# A nanobody against a bacterial DUF488 domain-containing protein

The target is a bacterial DUF488 domain-containing protein: MNLYTIGFTKKTAEDFFEALKKNGVKKIIDIRLNNKSQLAGFTKIPDFEYFLKLIGVEYEYYPEFAPDKKLLEDYRKKIINWNEYEKRYIELLNEREILNKVKNINFADCCLLCSEAEPDKCHRRLLAEYIAKKLERVNIIHIK

The starting nanobody, numbered sequentially like the target: EVQLVESGGGLVQAGGSLRLSCVASGITLRKHMMAWYRQPPGNERDWVATIVMEFTRYADSVKGRFTVSRDNAKNTLYLQMNSLEPEDTATYYCWDGDNEIWGQGTLVTVSS

Folding the sequences together gives this model.
Amino acid sequence: MNLYTIGFTKKTAEDFFEALKKNGVKKIIDIRLNNKSQLAGFTKIPDFEYFLKLIGVEYEYYPEFAPDKKLLEDYRKKIINWNEYEKRYIELLNEREILNKVKNINFADCCLLCSEAEPDKCHRRLLAEYIAKKLERVNIIHIK
Amino acid sequence: EVQLVESGGGLVQAGGSLRLSCVASGITLRKHMMAWYRQPPGNERDWVATIVMEFTRYADSVKGRFTVSRDNAKNTLYLQMNSLEPEDTATYYCWDGDNEIWGQGTLVTVSS
């Protein structure tokens, strides 16, 4: 099955929505800590979910897949580097016992959403890899 | 530099019509999520309408009376306002949702 990821930074609204359509994305799985932030731009609820529905894309919000506030702040303030962020994020997923949720979600043609332009240093990549390790036959596609 | 310049505001009698314009520079307006907001005197800024691609969304208070549109060749966003009411009196702002940038606003006054 195909599991997509996407970030909205450095994409225009048109490019973002067209990318979802071109890849056949059926559902956005929003893994941001906050989906109502004024910094979210065109991905701010309720407009975002409304326009997704018009292009046939479902929306679900999973804040339990987001890093916690302290982890984000520590990384942004450069108190920790990426390697330590990655370790703490995976530990957080394990502490939250999200495996049962992961096994009960149909990720086929779903797209994990966060803000970062690139997946390299984003929890969306870490979560996608976590899912692929726990489920069989997952093909990860990072939409650029 | 991204700039949004609104125009077309003025004094109009209740039941009348106005068309507001927002000329964009530094962006290709067609590619962005664009919106109109309004700020009544002494009040907070309220959402009016949003346009992205071919899709639009309106606040309940303006549905059926206002139409948001754009002219891509002129890089201009429009708000056609019909059946204006005194409560539509406000400064109207153009907003670029991609960059979160505001225009300076254009005043619309609707007299009874």

Every structure and effect described here is a computed prediction, plausible but untested by experiment.

## Around the target's Phe42, Phe17 and Asp47

We begin in the binder's CDR3, where Gly97 just grazes the target's loop residues Gly41 and Phe42. With p.Gly97Pro in place, predicted binding falls sharply from that of the starting design, our reference. No reliable pose emerges. Proline restricts the backbone and lacks an amide hydrogen, and either could disturb how CDR3 meets this loop.

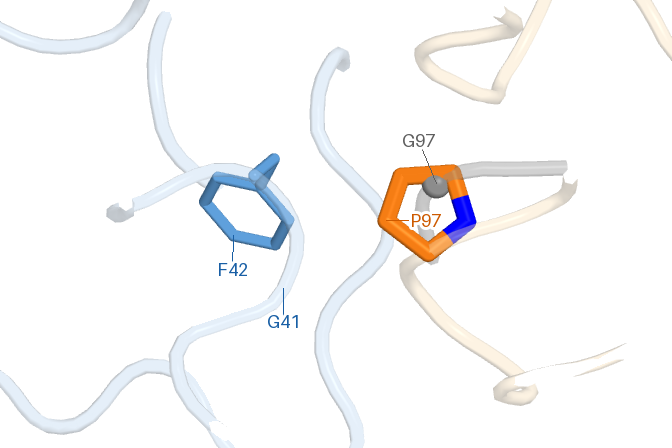
The mutation p.Gly97Pro, with the old residue in gray, the new one in orange, and the target's Gly41 and Phe42 in blue. Here and below, any dashes link polar atoms that lie close in one sampled model; the text goes by what most predictions agree on, which may be fewer bonds.

Over in CDR2, Met53 lies along a target helix, touching Glu14, Phe17 and Glu18. After p.Met53Leu, the binder is predicted to bind more loosely. Leucine keeps Glu14 and Phe17 but loses Glu18, perhaps because its shorter, branched chain cannot follow the helix as far.

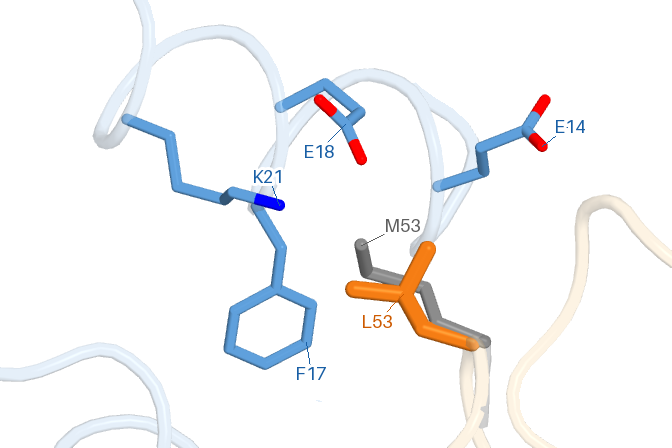
The mutation p.Met53Leu beside the target's Glu14, Phe17 and Glu18.

Now consider p.Arg57His. This CDR2 arginine forms a salt bridge with the target's Asp47 and leans against Tyr50 and Phe51. Relative to the reference, predicted affinity is greatly lowered, and the model cannot place the binder with confidence. Histidine is shorter and mostly neutral, so it probably cannot sustain the bridge.

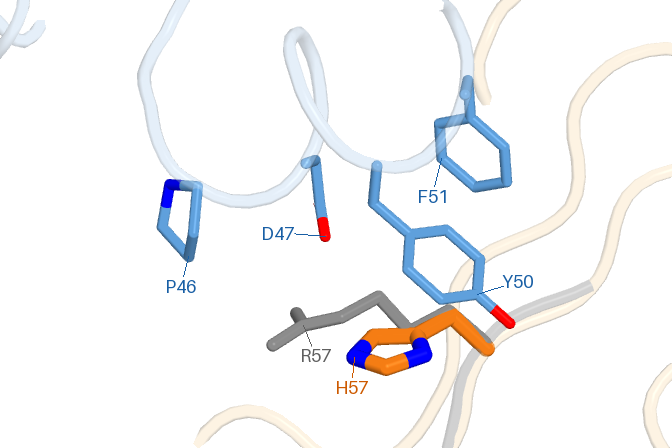
The p.Arg57His variant laid onto the reference pose, near the target's Asp47, Tyr50 and Phe51.

The next step pairs p.Arg57Asn with p.Asp98Gly. Arg57 holds that same bridge, while Asp98, in CDR3, touches the target's Thr12, Ala13 and Phe42 and hydrogen-bonds to the Ala13 backbone. With both in place, computed binding drops steeply, and the pose is uncertain. Two polar anchors go at once, so we cannot divide the blame.

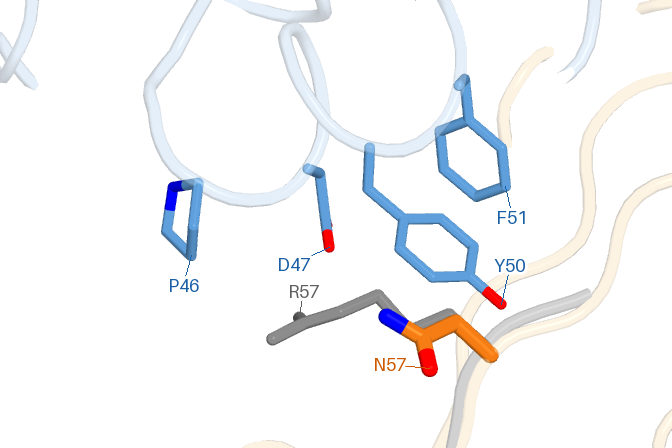
The mutation p.Arg57Asn near the target's Asp47, Tyr50 and Phe51, with the variant laid onto the reference pose.

Back to the binder's Gly97 and its light touch on the target's Gly41 and Phe42. After p.Gly97Glu, the binder is expected to bind far more loosely. We have no dependable pose to inspect, but a negative charge may be unwelcome on a surface that already carries Asp47.

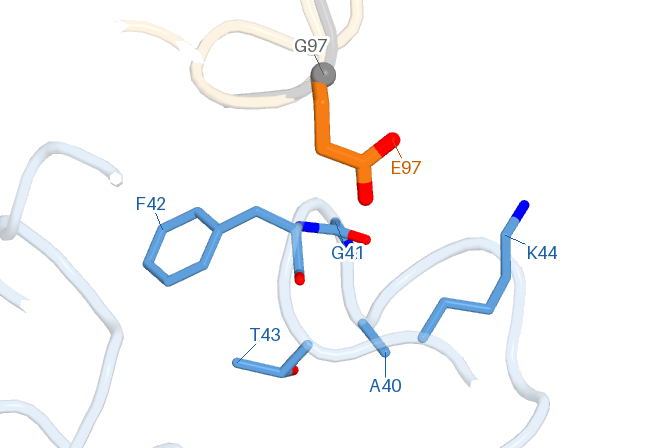
The p.Gly97Glu variant laid onto the reference pose, beside the target's Gly41, Phe42 and Lys44.

Take p.Arg57Asn alone, replacing the partner of the target's Asp47, Tyr50 and Phe51. Predicted affinity is lowered relative to the reference. The binder adopts a different pose, with Asn57 against the target's His142, which suggests that the arginine helps decide where the nanobody sits.

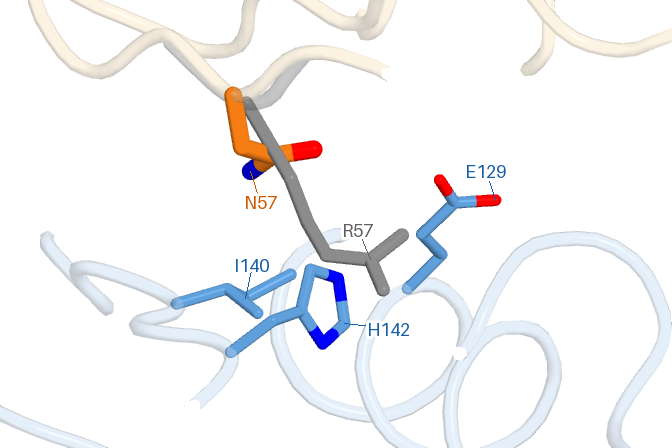
The mutation p.Arg57Asn near the target's Glu129, Ile140 and His142, with the old binder laid onto the new pose.

## The Leu54 patch and the Glu14 helix

Here we combine p.Phe55Tyr and p.Asp98His. The binder's Phe55, in CDR2, covers a hydrophobic patch made of the target's Phe51, Leu54 and Ile55, and Asp98 bonds to the Ala13 backbone. With the pair in place, modelled binding falls a long way, and no convincing pose remains. A hydroxyl may suit the oily patch poorly, or histidine may fail to replace the aspartate's bond; this step cannot tell us which.

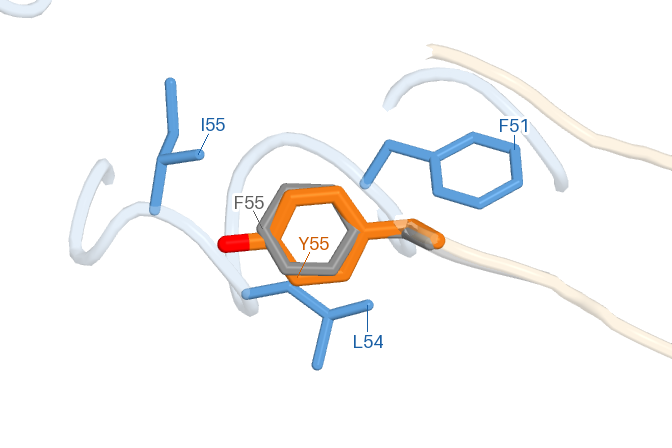
The mutation p.Phe55Tyr by the target's Phe51, Leu54 and Ile55, with the variant laid onto the reference pose.

In CDR1, Lys31 rests against the target's Thr12 and Glu14, and its backbone hydrogen-bonds to those of Ala13 and Glu14. After p.Lys31Tyr, the binder is predicted to hold on less tightly. Tyrosine keeps these contacts except for the bond to Ala13. The ring may nudge the backbone out of line, and losing a positive charge near Glu14 could also matter.

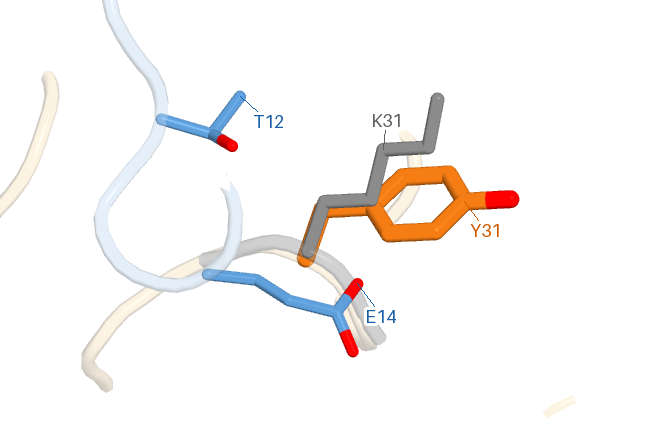
The mutation p.Lys31Tyr next to the target's Thr12 and Glu14.

Consider p.Met53Asn, where the binder's methionine spans the target's Glu14, Phe17 and Glu18. Against the reference, predicted affinity is much lower, with no trustworthy pose. A short, polar amide is probably a poor substitute for a long, nonpolar chain on this helix.

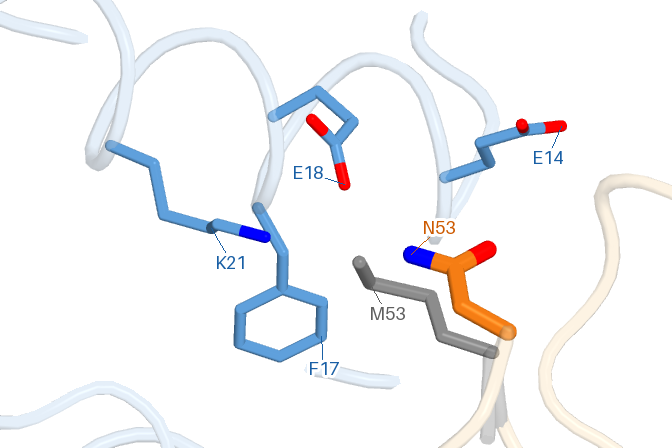
The mutation p.Met53Asn with the target's Glu14, Phe17 and Glu18.

## The Leu39 edge and the helical face

Glu100, in CDR3, touches the target's Gln38, Leu39 and Gly41 and hydrogen-bonds to the Gly41 backbone. With p.Glu100His in place, predicted binding falls heavily. Histidine touches only Gln38. It may be that a compact ring cannot extend along this edge as a flexible chain does.

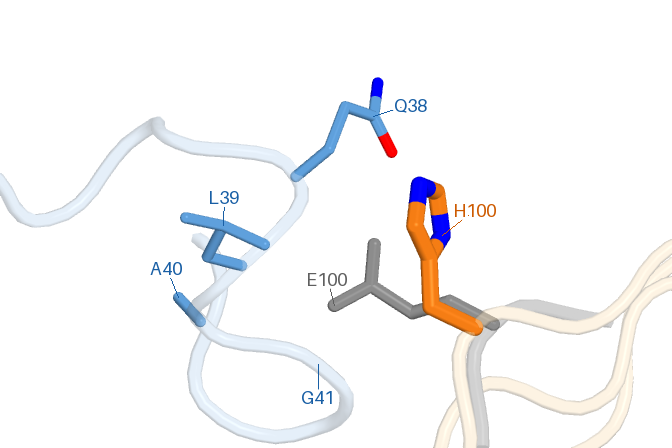
The mutation p.Glu100His beside the target's Gln38, Leu39 and Gly41.

We return to the binder's Arg57, bridging the target's Asp47 beside Tyr50 and Phe51. After p.Arg57Ile, the binder is expected to bind much more weakly, and its position is unresolved. Isoleucine offers the aromatic rings a nonpolar surface but offers Asp47 nothing. Together with histidine and asparagine, it points to a need for both length and positive charge.

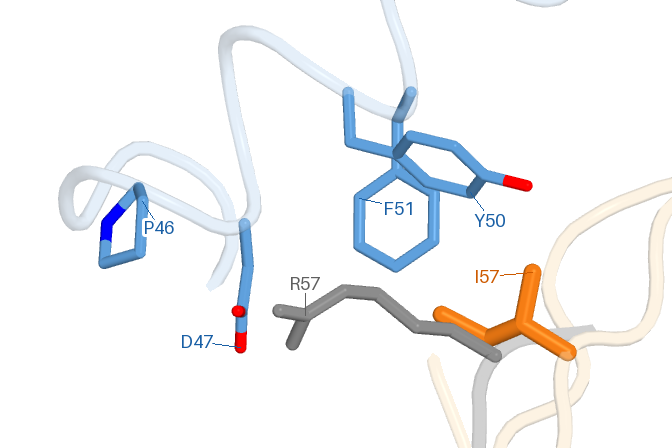
The mutation p.Arg57Ile with the target's Asp47, Tyr50 and Phe51.

Now take p.Met53Ile, again at the binder's contact with the target's Glu14, Phe17 and Glu18. Relative to the reference, computed affinity is lowered. Isoleucine reaches only Phe17, although the binder's Lys31 gains a backbone hydrogen bond to the target's Thr12. Nonpolar replacements cost less here than asparagine, but methionine's reach seems to count too.

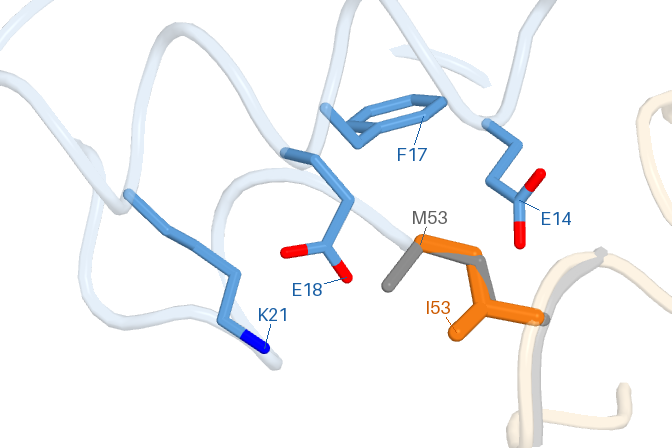
The mutation p.Met53Ile beside the target's Glu14, Phe17 and Glu18.

His32, in CDR1, touches just the target's Thr12. With p.His32Trp in place, predicted binding drops sharply, and the model settles on no clear pose. That modest contact does not explain so large an effect, though tryptophan's bulk might disturb the backbone bonds of the neighboring Lys31.

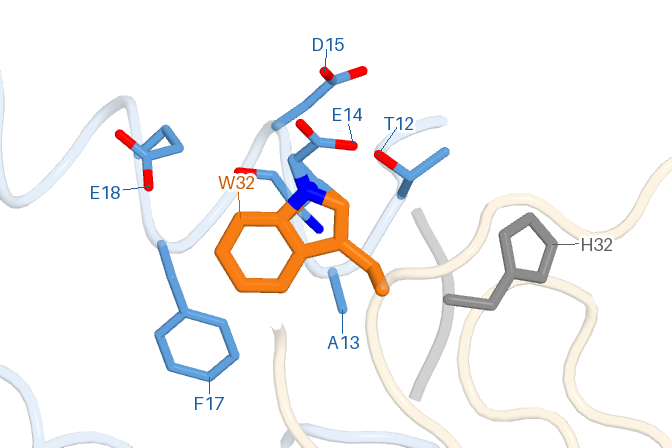
The mutation p.His32Trp near the target's Thr12, Ala13 and Glu14.

## CDR2 and CDR3 around Phe51 and Gly41

We come back to the binder's Phe55, lying over the target's Phe51, Leu54 and Ile55. After p.Phe55Leu, the binder is predicted to bind tighter, and this design becomes the reference. Leucine keeps Phe51 and Leu54 and gives up Ile55. The contacts alone do not explain the gain; perhaps the smaller side chain lets CDR2 settle more comfortably.

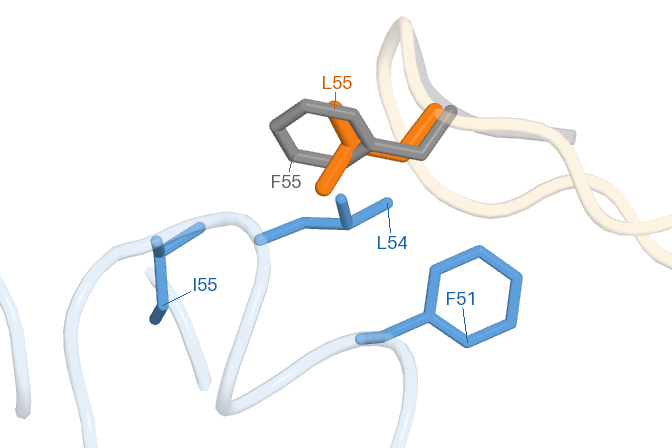
The mutation p.Phe55Leu against the target's Phe51, Leu54 and Ile55.

Consider p.Val52Met together with p.Gly97Lys. Val52, in CDR2, touches the target's Phe17 and Phe51, and in the current reference Gly97 makes a backbone hydrogen bond with Phe42. Predicted affinity is raised, and both mutations are carried forward.

Met52 meets the same two rings, possibly filling the space by them more fully, while the binder's Met53 loses touch with Phe17. Lys97 trades the backbone bond for a salt bridge with the target's Asp47. That fits our reading of glutamate at this position, where charge seems to matter more than size. Still, neither mutation is tested alone, so the credit belongs to the pair.

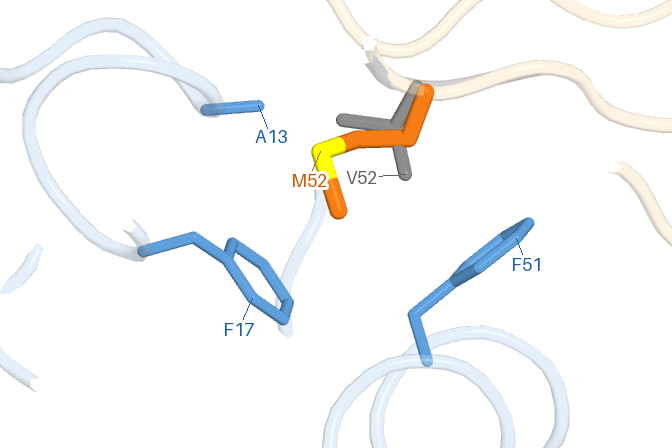
The mutation p.Val52Met with the target's Ala13, Phe17 and Phe51.

The binder's Glu100 now touches the target's Gly41 and hydrogen-bonds to its backbone. With p.Glu100Arg in place, predicted binding rises, giving us a new reference. Arginine leaves Gly41 and lies against Leu39. Elsewhere, the binder's Lys97 gains contact with Phe42, and Lys31 loses a backbone bond to Thr12. Arginine forms no salt bridge, so the benefit may come from its long chain meeting Leu39, or from a shift in CDR3.

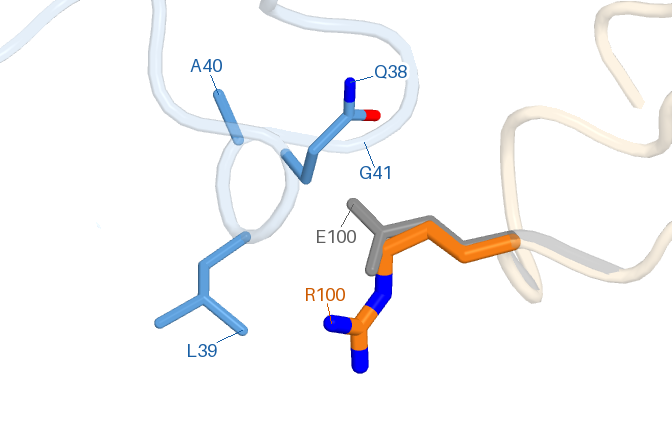
The mutation p.Glu100Arg beside the target's Gln38, Leu39 and Gly41.

The next step joins p.Met53Leu and p.Arg100Phe. At this point Met53 touches the target's Glu14 and Glu18, and Arg100 touches Leu39. After these mutations, the binder is expected to bind more loosely, so the reference stands. Leu53 keeps only Glu14, while Phe100 spreads over Gln38, Leu39 and Gly41. The leucine also lost Glu18 and fared worse on its own earlier, so it may account for the decline, leaving the effect of phenylalanine open.

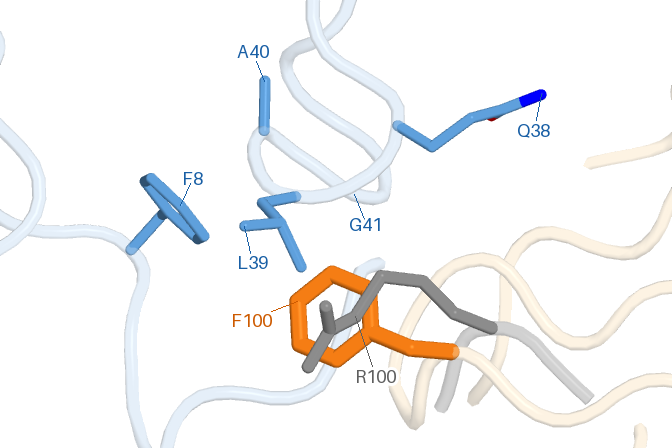
The mutation p.Arg100Phe with the target's Gln38, Leu39 and Gly41.

Consider p.Leu55Ile, where the binder's leucine sits against the target's Phe51 and Leu54. Relative to the reference, predicted affinity is greatly lowered, and we keep leucine. Isoleucine touches the same residues, but the binder's Met53 loses Glu18. Meanwhile its Trp95 gains contact with the target's Gln38, Asp98 with Ala13, and Lys97 bonds to the Phe42 backbone. These changes hardly explain the drop. Branching close to the backbone may strain CDR2, a reminder that isomers are not interchangeable.

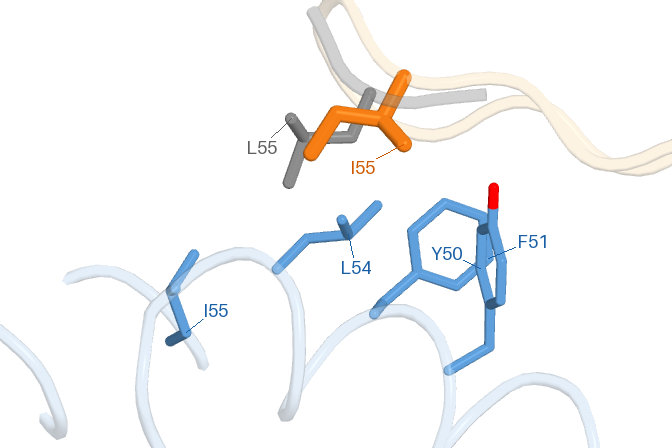
The mutation p.Leu55Ile near the target's Phe51, Leu54 and Ile55.

## The interface as a whole

The best design carries p.Val52Met, p.Phe55Leu, p.Gly97Lys and p.Glu100Arg. It is predicted to bind far better than the starting nanobody, with a confidently modelled interface.

Its sequence is: EVQLVESGGGLVQAGGSLRLSCVASGITLRKHMMAWYRQPPGNERDWVATIMMELTRYADSVKGRFTVSRDNAKNTLYLQMNSLEPEDTATYYCWDKDNRIWGQGTLVTVSS

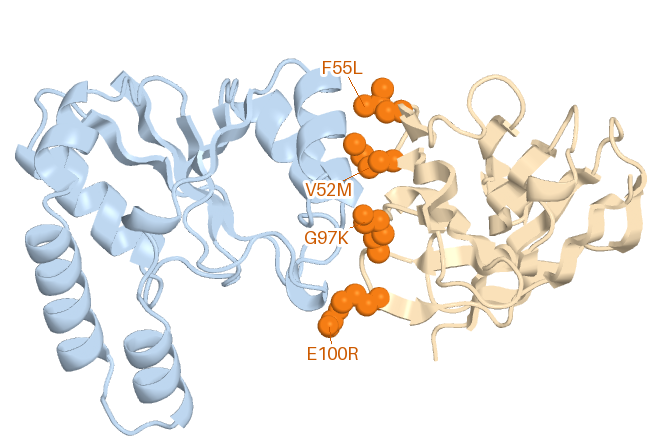
The final complex, with the target in pale blue, the binder in pale orange, and the side chains that differ from the start as orange spheres.

So what does this target want? The predictions favor flexible, nonpolar side chains over its hydrophobic face. The binder's Met33 and Met52 cover Phe17 and Phe51, and Leu55 meets Phe51 and Leu54, where it does better than phenylalanine or isoleucine. Position 53 favors methionine, long enough to span the target's Glu14 and Glu18.

They also favor long, positive side chains around the target's Asp47. The binder's Arg57 outperforms every replacement tried, Lys97 adds a further salt bridge, and Thr50 contributes a hydrogen bond. At the target's Thr12, Ala13 and Glu14, the model supports keeping the binder's Lys31 and His32, along with Asp98, though that residue is never changed alone. Beside the target's Leu39, it prefers arginine at binder position 100.

What the predictions advise against in the binder is proline or glutamate at 97, histidine at 100, larger aromatic rings at 31 and 32, shorter side chains at 53, isoleucine at 55, and giving up the arginine at 57.